# Nanobody substitutions against a bacterial OmpA-like domain-containing protein

Target sequence: MNRRVDIFMKTAKSWQEEFALLRQLAIESGLTEDLKWGHPCYTLENGNVFLIHGFKNYCAIAFFKGALMKDLQGILIQQTENVQSGRQIRFTSLAEIKKMKKTIKSYMAEAIAIEKAGLKVEFTKTVELVIPLEVERLLKKVPGLAVAFKKLTPGRKRAYVLHFAAAKQVKTMEARIERCAPLIMKGKGLNEY

Starting nanobody, numbered sequentially: QVKLEESGGGLVQAGGSLRLSCAASGRITSSFTFGWFRQTPGKERELVAAIELDTDYTHYADSVKGRFTISRDNAKSTVYLQMNSLKPEDTAVYYCAALDLFSLGEYWGPGTQVTVSS

This is the structural model for those sequences.
Amino acid sequence: MNRRVDIFMKTAKSWQEEFALLRQLAIESGLTEDLKWGHPCYTLENGNVFLIHGFKNYCAIAFFKGALMKDLQGILIQQTENVQSGRQIRFTSLAEIKKMKKTIKSYMAEAIAIEKAGLKVEFTKTVELVIPLEVERLLKKVPGLAVAFKKLTPGRKRAYVLHFAAAKQVKTMEARIERCAPLIMKGKGLNEY
Amino acid sequence: QVKLEESGGGLVQAGGSLRLSCAASGRITSSFTFGWFRQTPGKERELVAAIELDTDYTHYADSVKGRFTISRDNAKSTVYLQMNSLKPEDTAVYYCAALDLFSLGEYWGPGTQVTVSS
Repeated sequence: MNRRVDIFMKTAKSWQEEFALLRQLAIESGLTEDLKWGHPCYTLENGNVFLIHGFKNYCAIAFFKGALMKDLQGILIQQTENVQSGRQIRFTSLAEIKKMKKTIKSYMAEAIAIEKAGLKVEFTKTVELVIPLEVERLLKKVPGLAVAFKKLTPGRKRAYVLHFAAAKQVKTMEARIERCAPLIMKGKGLNEY
Repeated sequence: QVKLEESGGGLVQAGGSLRLSCAASGRITSSFTFGWFRQTPGKERELVAAIELDTDYTHYADSVKGRFTISRDNAKSTVYLQMNSLKPEDTAVYYCAALDLFSLGEYWGPGTQVTVSS
């Protein structure tokens, strides 16, 4: 029992009962309990296996190497295509967690086995696609464009960012973004007429 | 990618105050939790305070409760640590850090020294 996690459980403003049940299952799995970033985090030796957190509309177990899990029940959520490793199970009620206890334990056991085996997610070597602040700002100037850009596949996003960032002047960059906006709005990649 | 840079560290007398700032650049979303950590030589970094961007929920280490306040500027991607009633044992390198709860990626600033003299 970790004192800092005890305090987290007592002071949580939402999801208190859900967090308590998820913690019970995590402890029964034999993991080391820690508090990282103000969140209950469950670890083996030097590796994080999963953490428990909540948002306004759901609480979740987030698996650090979720991409390696089989997910036989099809319940792992990948937030975007760019999230290469982390996966979540999301819950909106205590009853949902109670109904899924066997599945949750099975997922926790698989995550532990992955960590004990030393398996690693091999990240694609995307040249780090840092979206320049100038590109991000300019995408927001066109209504709906930033949202549409966010929905693109990673490959399409990369092609656009490289095209925009190649401009040496902000004026040229802005012109490129404006010309590409119709394709982006349609979910298409650079030069996909 | 998120980049973090701390400022506001320095030398202060015991009982004094400092305000640390953490400027964040890159894509910051409500899925982030920001934290201030500190480290003295020969010890592991410890969490001092954290703030969840989705809820504005805050968490503090027992050793700083009532003296330190974490906050953020809604209009800027900036997180602050107001440190009051400073003690010599608060002397450390302070790091701003962020965790994206969706990707589980961690981002760390280079750190800023805080020295509290008696």

All structures, and all judgments of whether binding rises, falls or holds, come from computation rather than measurement.

## The CDR loops near target Trp37 and Phe55

Nanobody Asp54 grazes target Lys56, and Ala97 rests against target Trp37. Is the Asp54→Tyr, Ala97→Met variant predicted to enhance binding?

Prediction: No, it reduces binding, and the starting design remains the current lead. No reliable pose emerges; either larger side chain could crowd the interface.

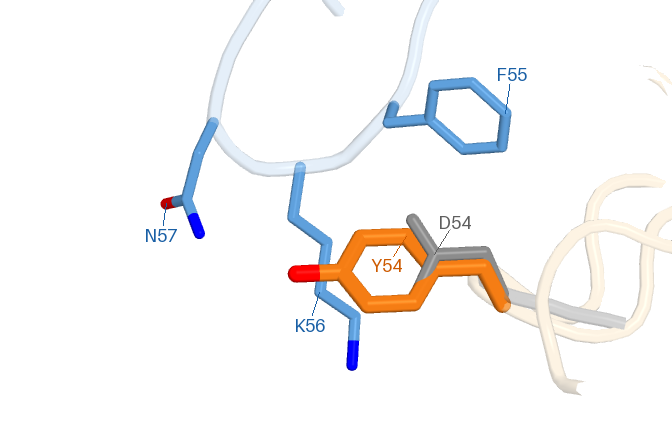
Asp54→Tyr overlaid on the earlier pose near target Phe55, Lys56 and Asn57, with the old side chain gray, the new one orange and target residues blue. The close-ups each come from a single predicted structure, whose polar contacts are dashed; the text follows the consensus of the predictions, so the two can differ.

Nanobody Glu106 also contacts target Trp37. True or false: with Asp54→Trp and Glu106→Lys, modelled binding falls below that of the current lead.

Prediction: True, it binds less well. The pose is uncertain, and added bulk or charge reversal could be responsible.

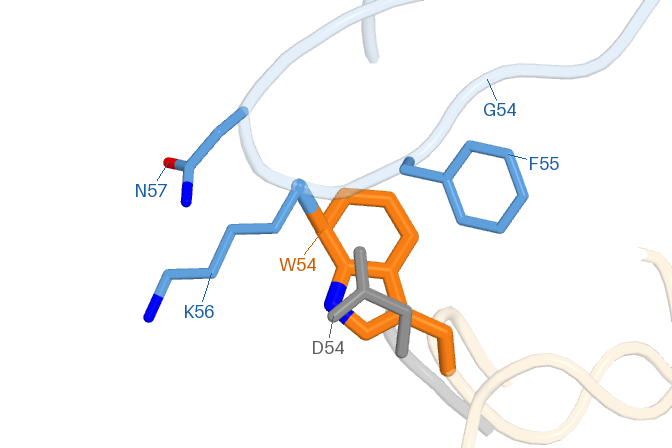
Asp54→Trp near target Phe55, Lys56 and Asn57.

Nanobody Ser30 has no steady partner, while Leu101 nestles against target His39, His53 and Phe55. Do Ser30→Gly and Leu101→Arg leave predicted binding unchanged?

Prediction: No, binding goes down. There is no dependable pose, but arginine may suit this ring-lined patch poorly.

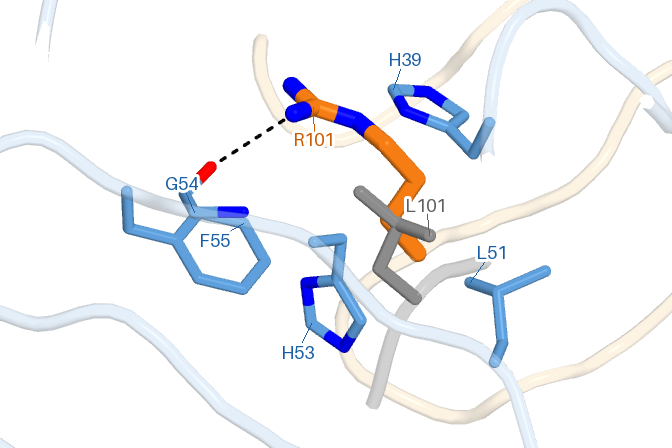
Leu101→Arg near target His39, His53 and Phe55.

Nanobody Phe102 lies against target Phe55 and Gln79. Is Phe102→Leu, together with Ser30→His, expected to enhance binding?

Prediction: No, binding is about the same, and neither substitution is kept. His30 finds no steady partner. Leu102 retains both contacts and adds a backbone hydrogen bond to Gln79, suggesting that its position needs no aromatic ring.

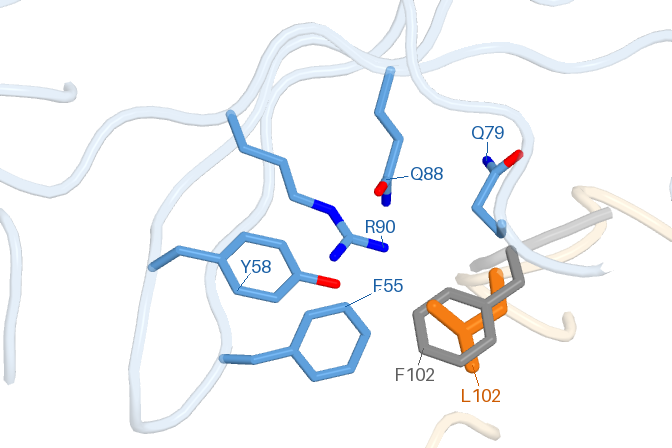
Phe102→Leu near target Phe55, Gln79 and Gln88.

## CDR3 and its surroundings

Nanobody Gly35 skims target Trp37, and Ser103 touches target Val83. True or false: Gly35→Arg with Ser103→Thr weakens predicted binding.

Prediction: True, it binds less well. The pose is unresolved, though arginine may need more room than glycine leaves.

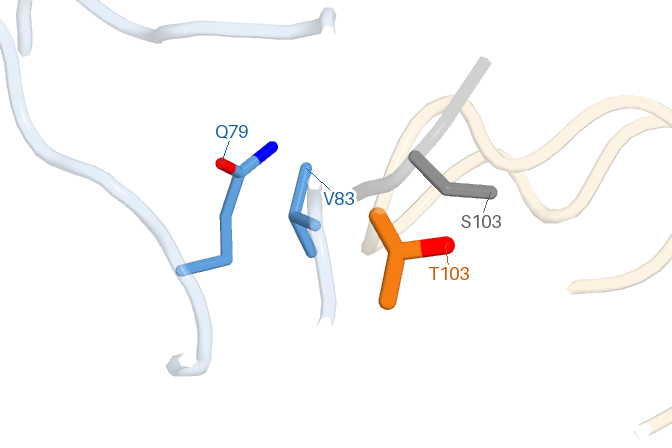
Ser103→Thr near target Gln79 and Val83.

Does Ser103→Gly alone, removing the side chain beside target Val83, leave modelled binding unchanged?

Prediction: No, binding goes down, without a reliable pose. Serine may help through its small polar side chain or by keeping CDR3 less flexible.

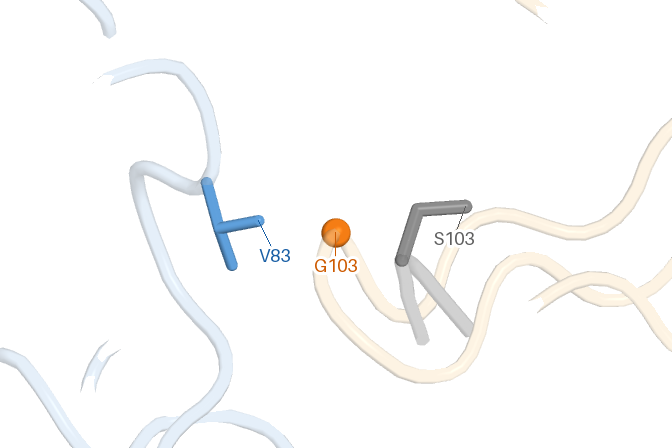
Ser103→Gly near target Val83.

Nanobody Tyr57 hydrogen-bonds to target Thr11, while Phe102 contacts target Phe55 and Gln79. Is the Tyr57→Arg, Phe102→Val variant predicted to enhance binding?

Prediction: Yes, greatly, and it becomes the current lead. Arg57 lies against target Phe8, Val102 adds target Gln88 to its partners, and the backbone of nanobody Leu101 gains a hydrogen bond to target His53. Compact valine may let CDR3 settle better, but neither substitution is tested alone.

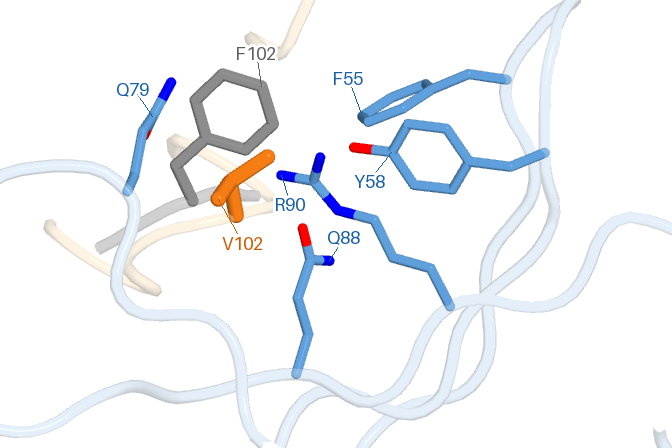
Phe102→Val near target Phe55, Gln79 and Gln88.

Nanobody Leu101 now contacts target His39, Leu51, His53 and Phe55, and Ser103 still meets target Val83. True or false: Leu101→Ile with Ser103→Asn lowers predicted binding.

Prediction: True, it binds far less well. No trustworthy pose is found. Isoleucine's branching near the backbone might fit poorly, or losing serine might suffice.

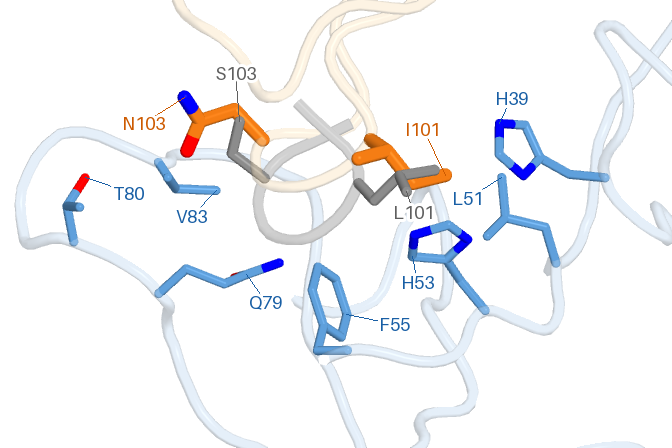
Leu101→Ile and Ser103→Asn near target Leu51, His53, Phe55 and Val83.

## Around target Trp37 and His39

Nanobody Arg27 has no steady partner, Gly35 grazes target Trp37, Ala97 rests on it, and Glu52 touches and hydrogen-bonds to target His39. Do Arg27→Gln, Gly35→Leu, Glu52→Arg and Ala97→Val leave modelled binding unchanged?

Prediction: No, binding drops sharply. The pose is uncertain and no single cause is isolated, but larger residues at 35 and 97 could squeeze out Trp37.

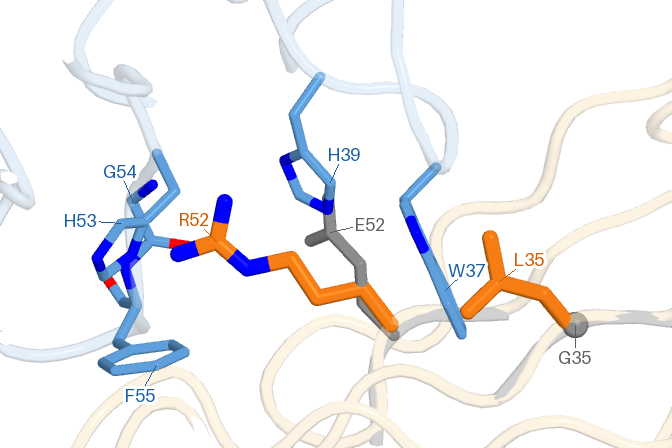
Glu52→Arg and Gly35→Leu overlaid on the earlier pose near target Trp37, His39 and Phe55.

Nanobody Leu99 also borders target Trp37. Is Leu99→Met expected to enhance binding?

Prediction: No, binding is essentially unaltered, and leucine stays. Methionine keeps the Trp37 contact and reaches target Phe64, so either hydrophobic side chain seems adequate.

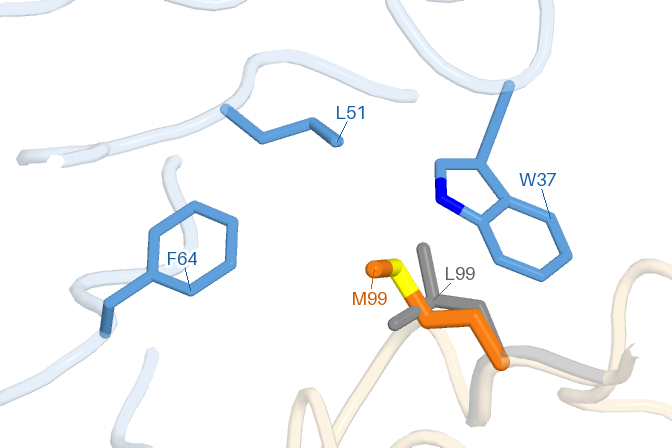
Leu99→Met near target Trp37, Leu51 and Phe64, with the old nanobody overlaid on the new pose.

Nanobody Ser30 brushes target Phe55, Ser31 leans on it, Glu52 bonds to target His39, and Gly105 has no steady partner. True or false: Ser30→Asp, Ser31→Asp, Glu52→Asn and Gly105→Tyr together weaken predicted binding.

Prediction: False; it binds about as well, and the current lead stands. Asp31 hydrogen-bonds to target Gln79, Asn52 to the target Gly54 backbone, and Tyr105 to the backbone of target Asn82 and Gln84. Nanobody Arg57 also bonds to target Phe8 and Thr11. These bonds may only repay the cost of displacing water.

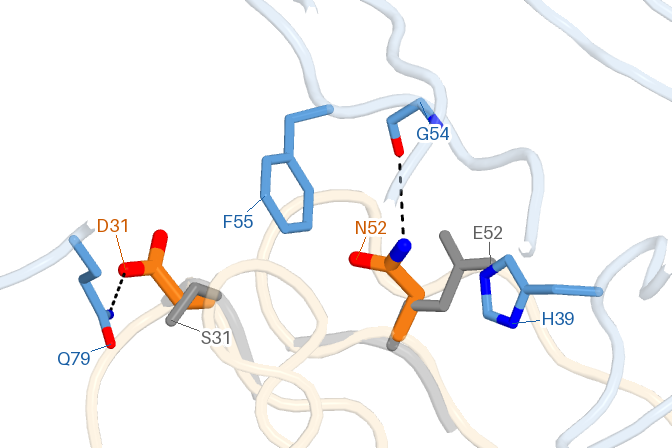
Glu52→Asn and Ser31→Asp near target His39, Gly54, Phe55 and Gln79.

Nanobody Thr33 sits against target Trp37. Does Thr33→Val leave modelled binding unchanged?

Prediction: Yes, roughly unchanged, and the variant is set aside. Similarly shaped valine keeps the contact, suggesting that the hydroxyl matters little.

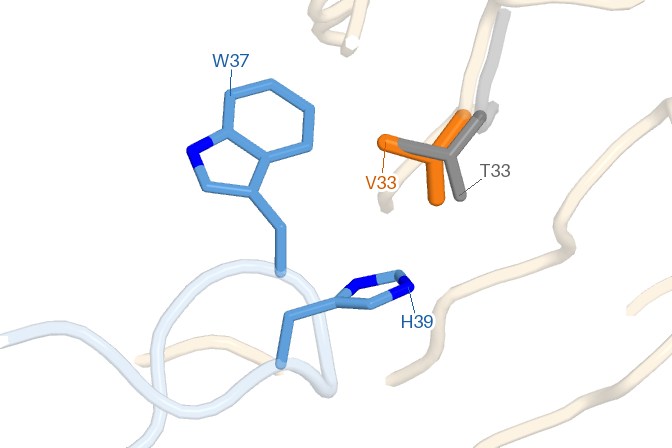
Thr33→Val near target Trp37 and His39.

## CDR2 and its surroundings

In the current lead, Asp54 touches target Phe55 and hydrogen-bonds to the target Lys56 backbone, while Ser103 meets target Val83. Is Asp54→Leu with Ser103→Tyr predicted to enhance binding?

Prediction: No, it greatly reduces binding and leaves no reliable pose. Leucine's side chain cannot hydrogen-bond, and tyrosine may be too large; either could matter.

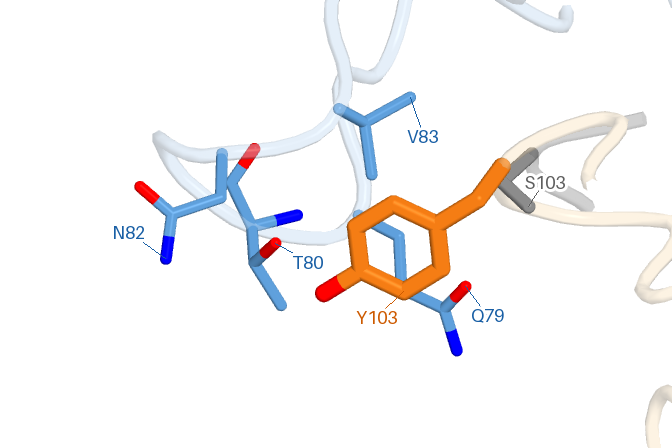
Ser103→Tyr overlaid on the earlier pose near target Gln79, Asn82 and Val83.

Nanobody Glu52 lies against target His39 and hydrogen-bonds to it. True or false: with Glu52→Leu, modelled binding falls below that of the current lead.

Prediction: False; it binds far better and becomes the current lead. Leu52 contacts both His39 and target Phe55. Nanobody Arg57 gains hydrogen bonds to target Thr11 and the Phe8 backbone, while Leu101 switches its backbone bond from target His53 to Gln88. A nonpolar side chain probably suits these rings better than the charged or polar alternatives.

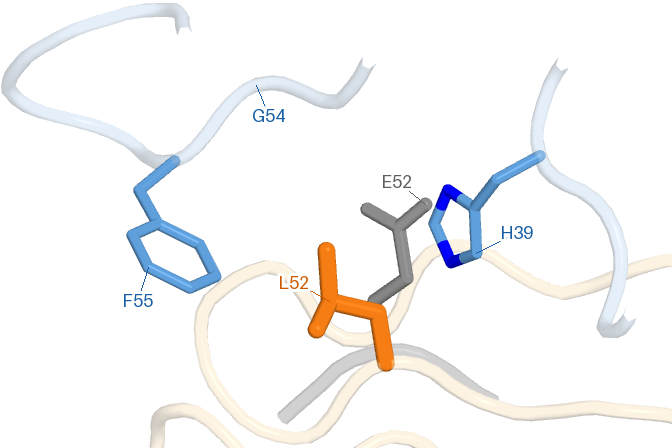
Glu52→Leu near target His39, Gly54 and Phe55.

Nanobody Ser31 touches target Phe55, Thr33 touches target Trp37, Asp56 has no steady partner, and Arg57 bonds to target Phe8 and Thr11. Do Ser31→Asp, Thr33→Val, Asp56→Gly and Arg57→Tyr leave predicted binding unchanged?

Prediction: No, binding goes up, and all four are kept. Asp31 and Val33 retain those contacts, and Gly56 stays unengaged. The restored Tyr57 lies against target Phe8, Gly38 and His39, hydrogen-bonding to the Gly38 backbone. Nanobody Thr55 gains target Lys56, Leu104 gains target Gly86, Ser103 moves from target Val83 to Gln84, and Leu101 loses His39. Glycine may help CDR2 seat the tyrosine, but the credit cannot be divided.

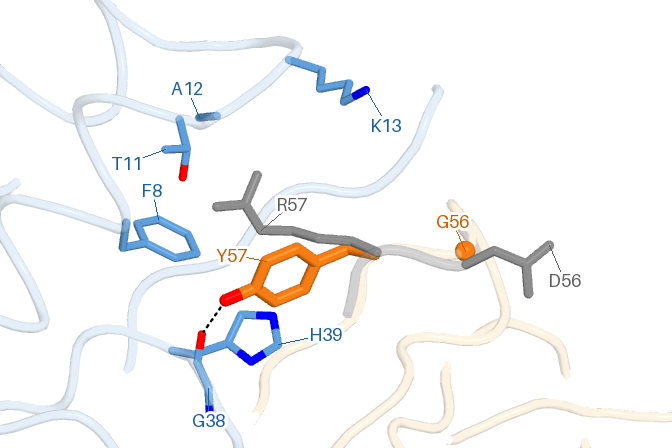
Arg57→Tyr and Asp56→Gly near target Phe8, Thr11, Gly38 and His39.

## What the target favors

This variant is the best overall, with a confidently modelled interface and far stronger predicted binding than the start.

Final nanobody: QVKLEESGGGLVQAGGSLRLSCAASGRITSDFVFGWFRQTPGKERELVAAILLDTGYTHYADSVKGRFTISRDNAKSTVYLQMNSLKPEDTAVYYCAALDLVSLGEYWGPGTQVTVSS

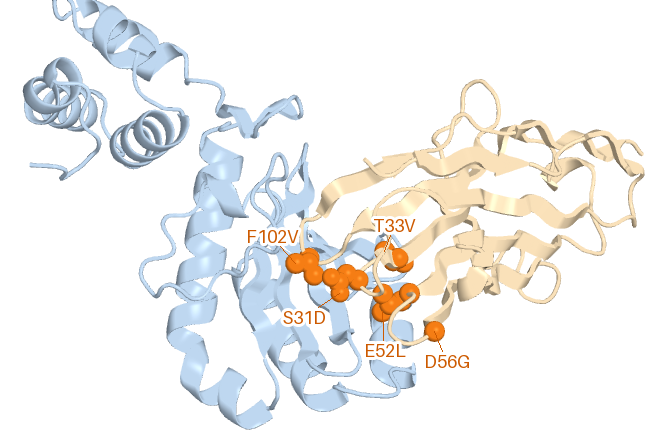
The final complex, with the target pale blue, the nanobody pale orange and side chains that differ from the start as orange spheres.

The predictions favor a largely nonpolar cradle for target Trp37, formed by nanobody Val33, Phe37, Leu47, Ala97 and Leu99, with Glu106 alongside. Threonine at 33 and methionine at 99 serve about equally well.

Around target Phe55, they favor aliphatic side chains: nanobody Leu52, the clearest individual gain, plus Leu101 and Val102. Nanobody Leu104 covers target Ala62, Phe63 and Phe64, and His59 meets target Leu35 and Gly38. Polar anchors join nanobody Asp54 to the target Lys56 backbone, Tyr57 to the Gly38 backbone, Asp62 to Arg3 by a salt bridge, and Ser103 to Gly86 through their backbones.

The predictions discourage replacing nanobody Ser103. They also caution against enlarging Gly35 or Ala97, putting bulky hydrophobic residues at 54, or replacing Leu101, although those substitutions appear only in combinations. Extra contacts alone do not ensure better predicted binding.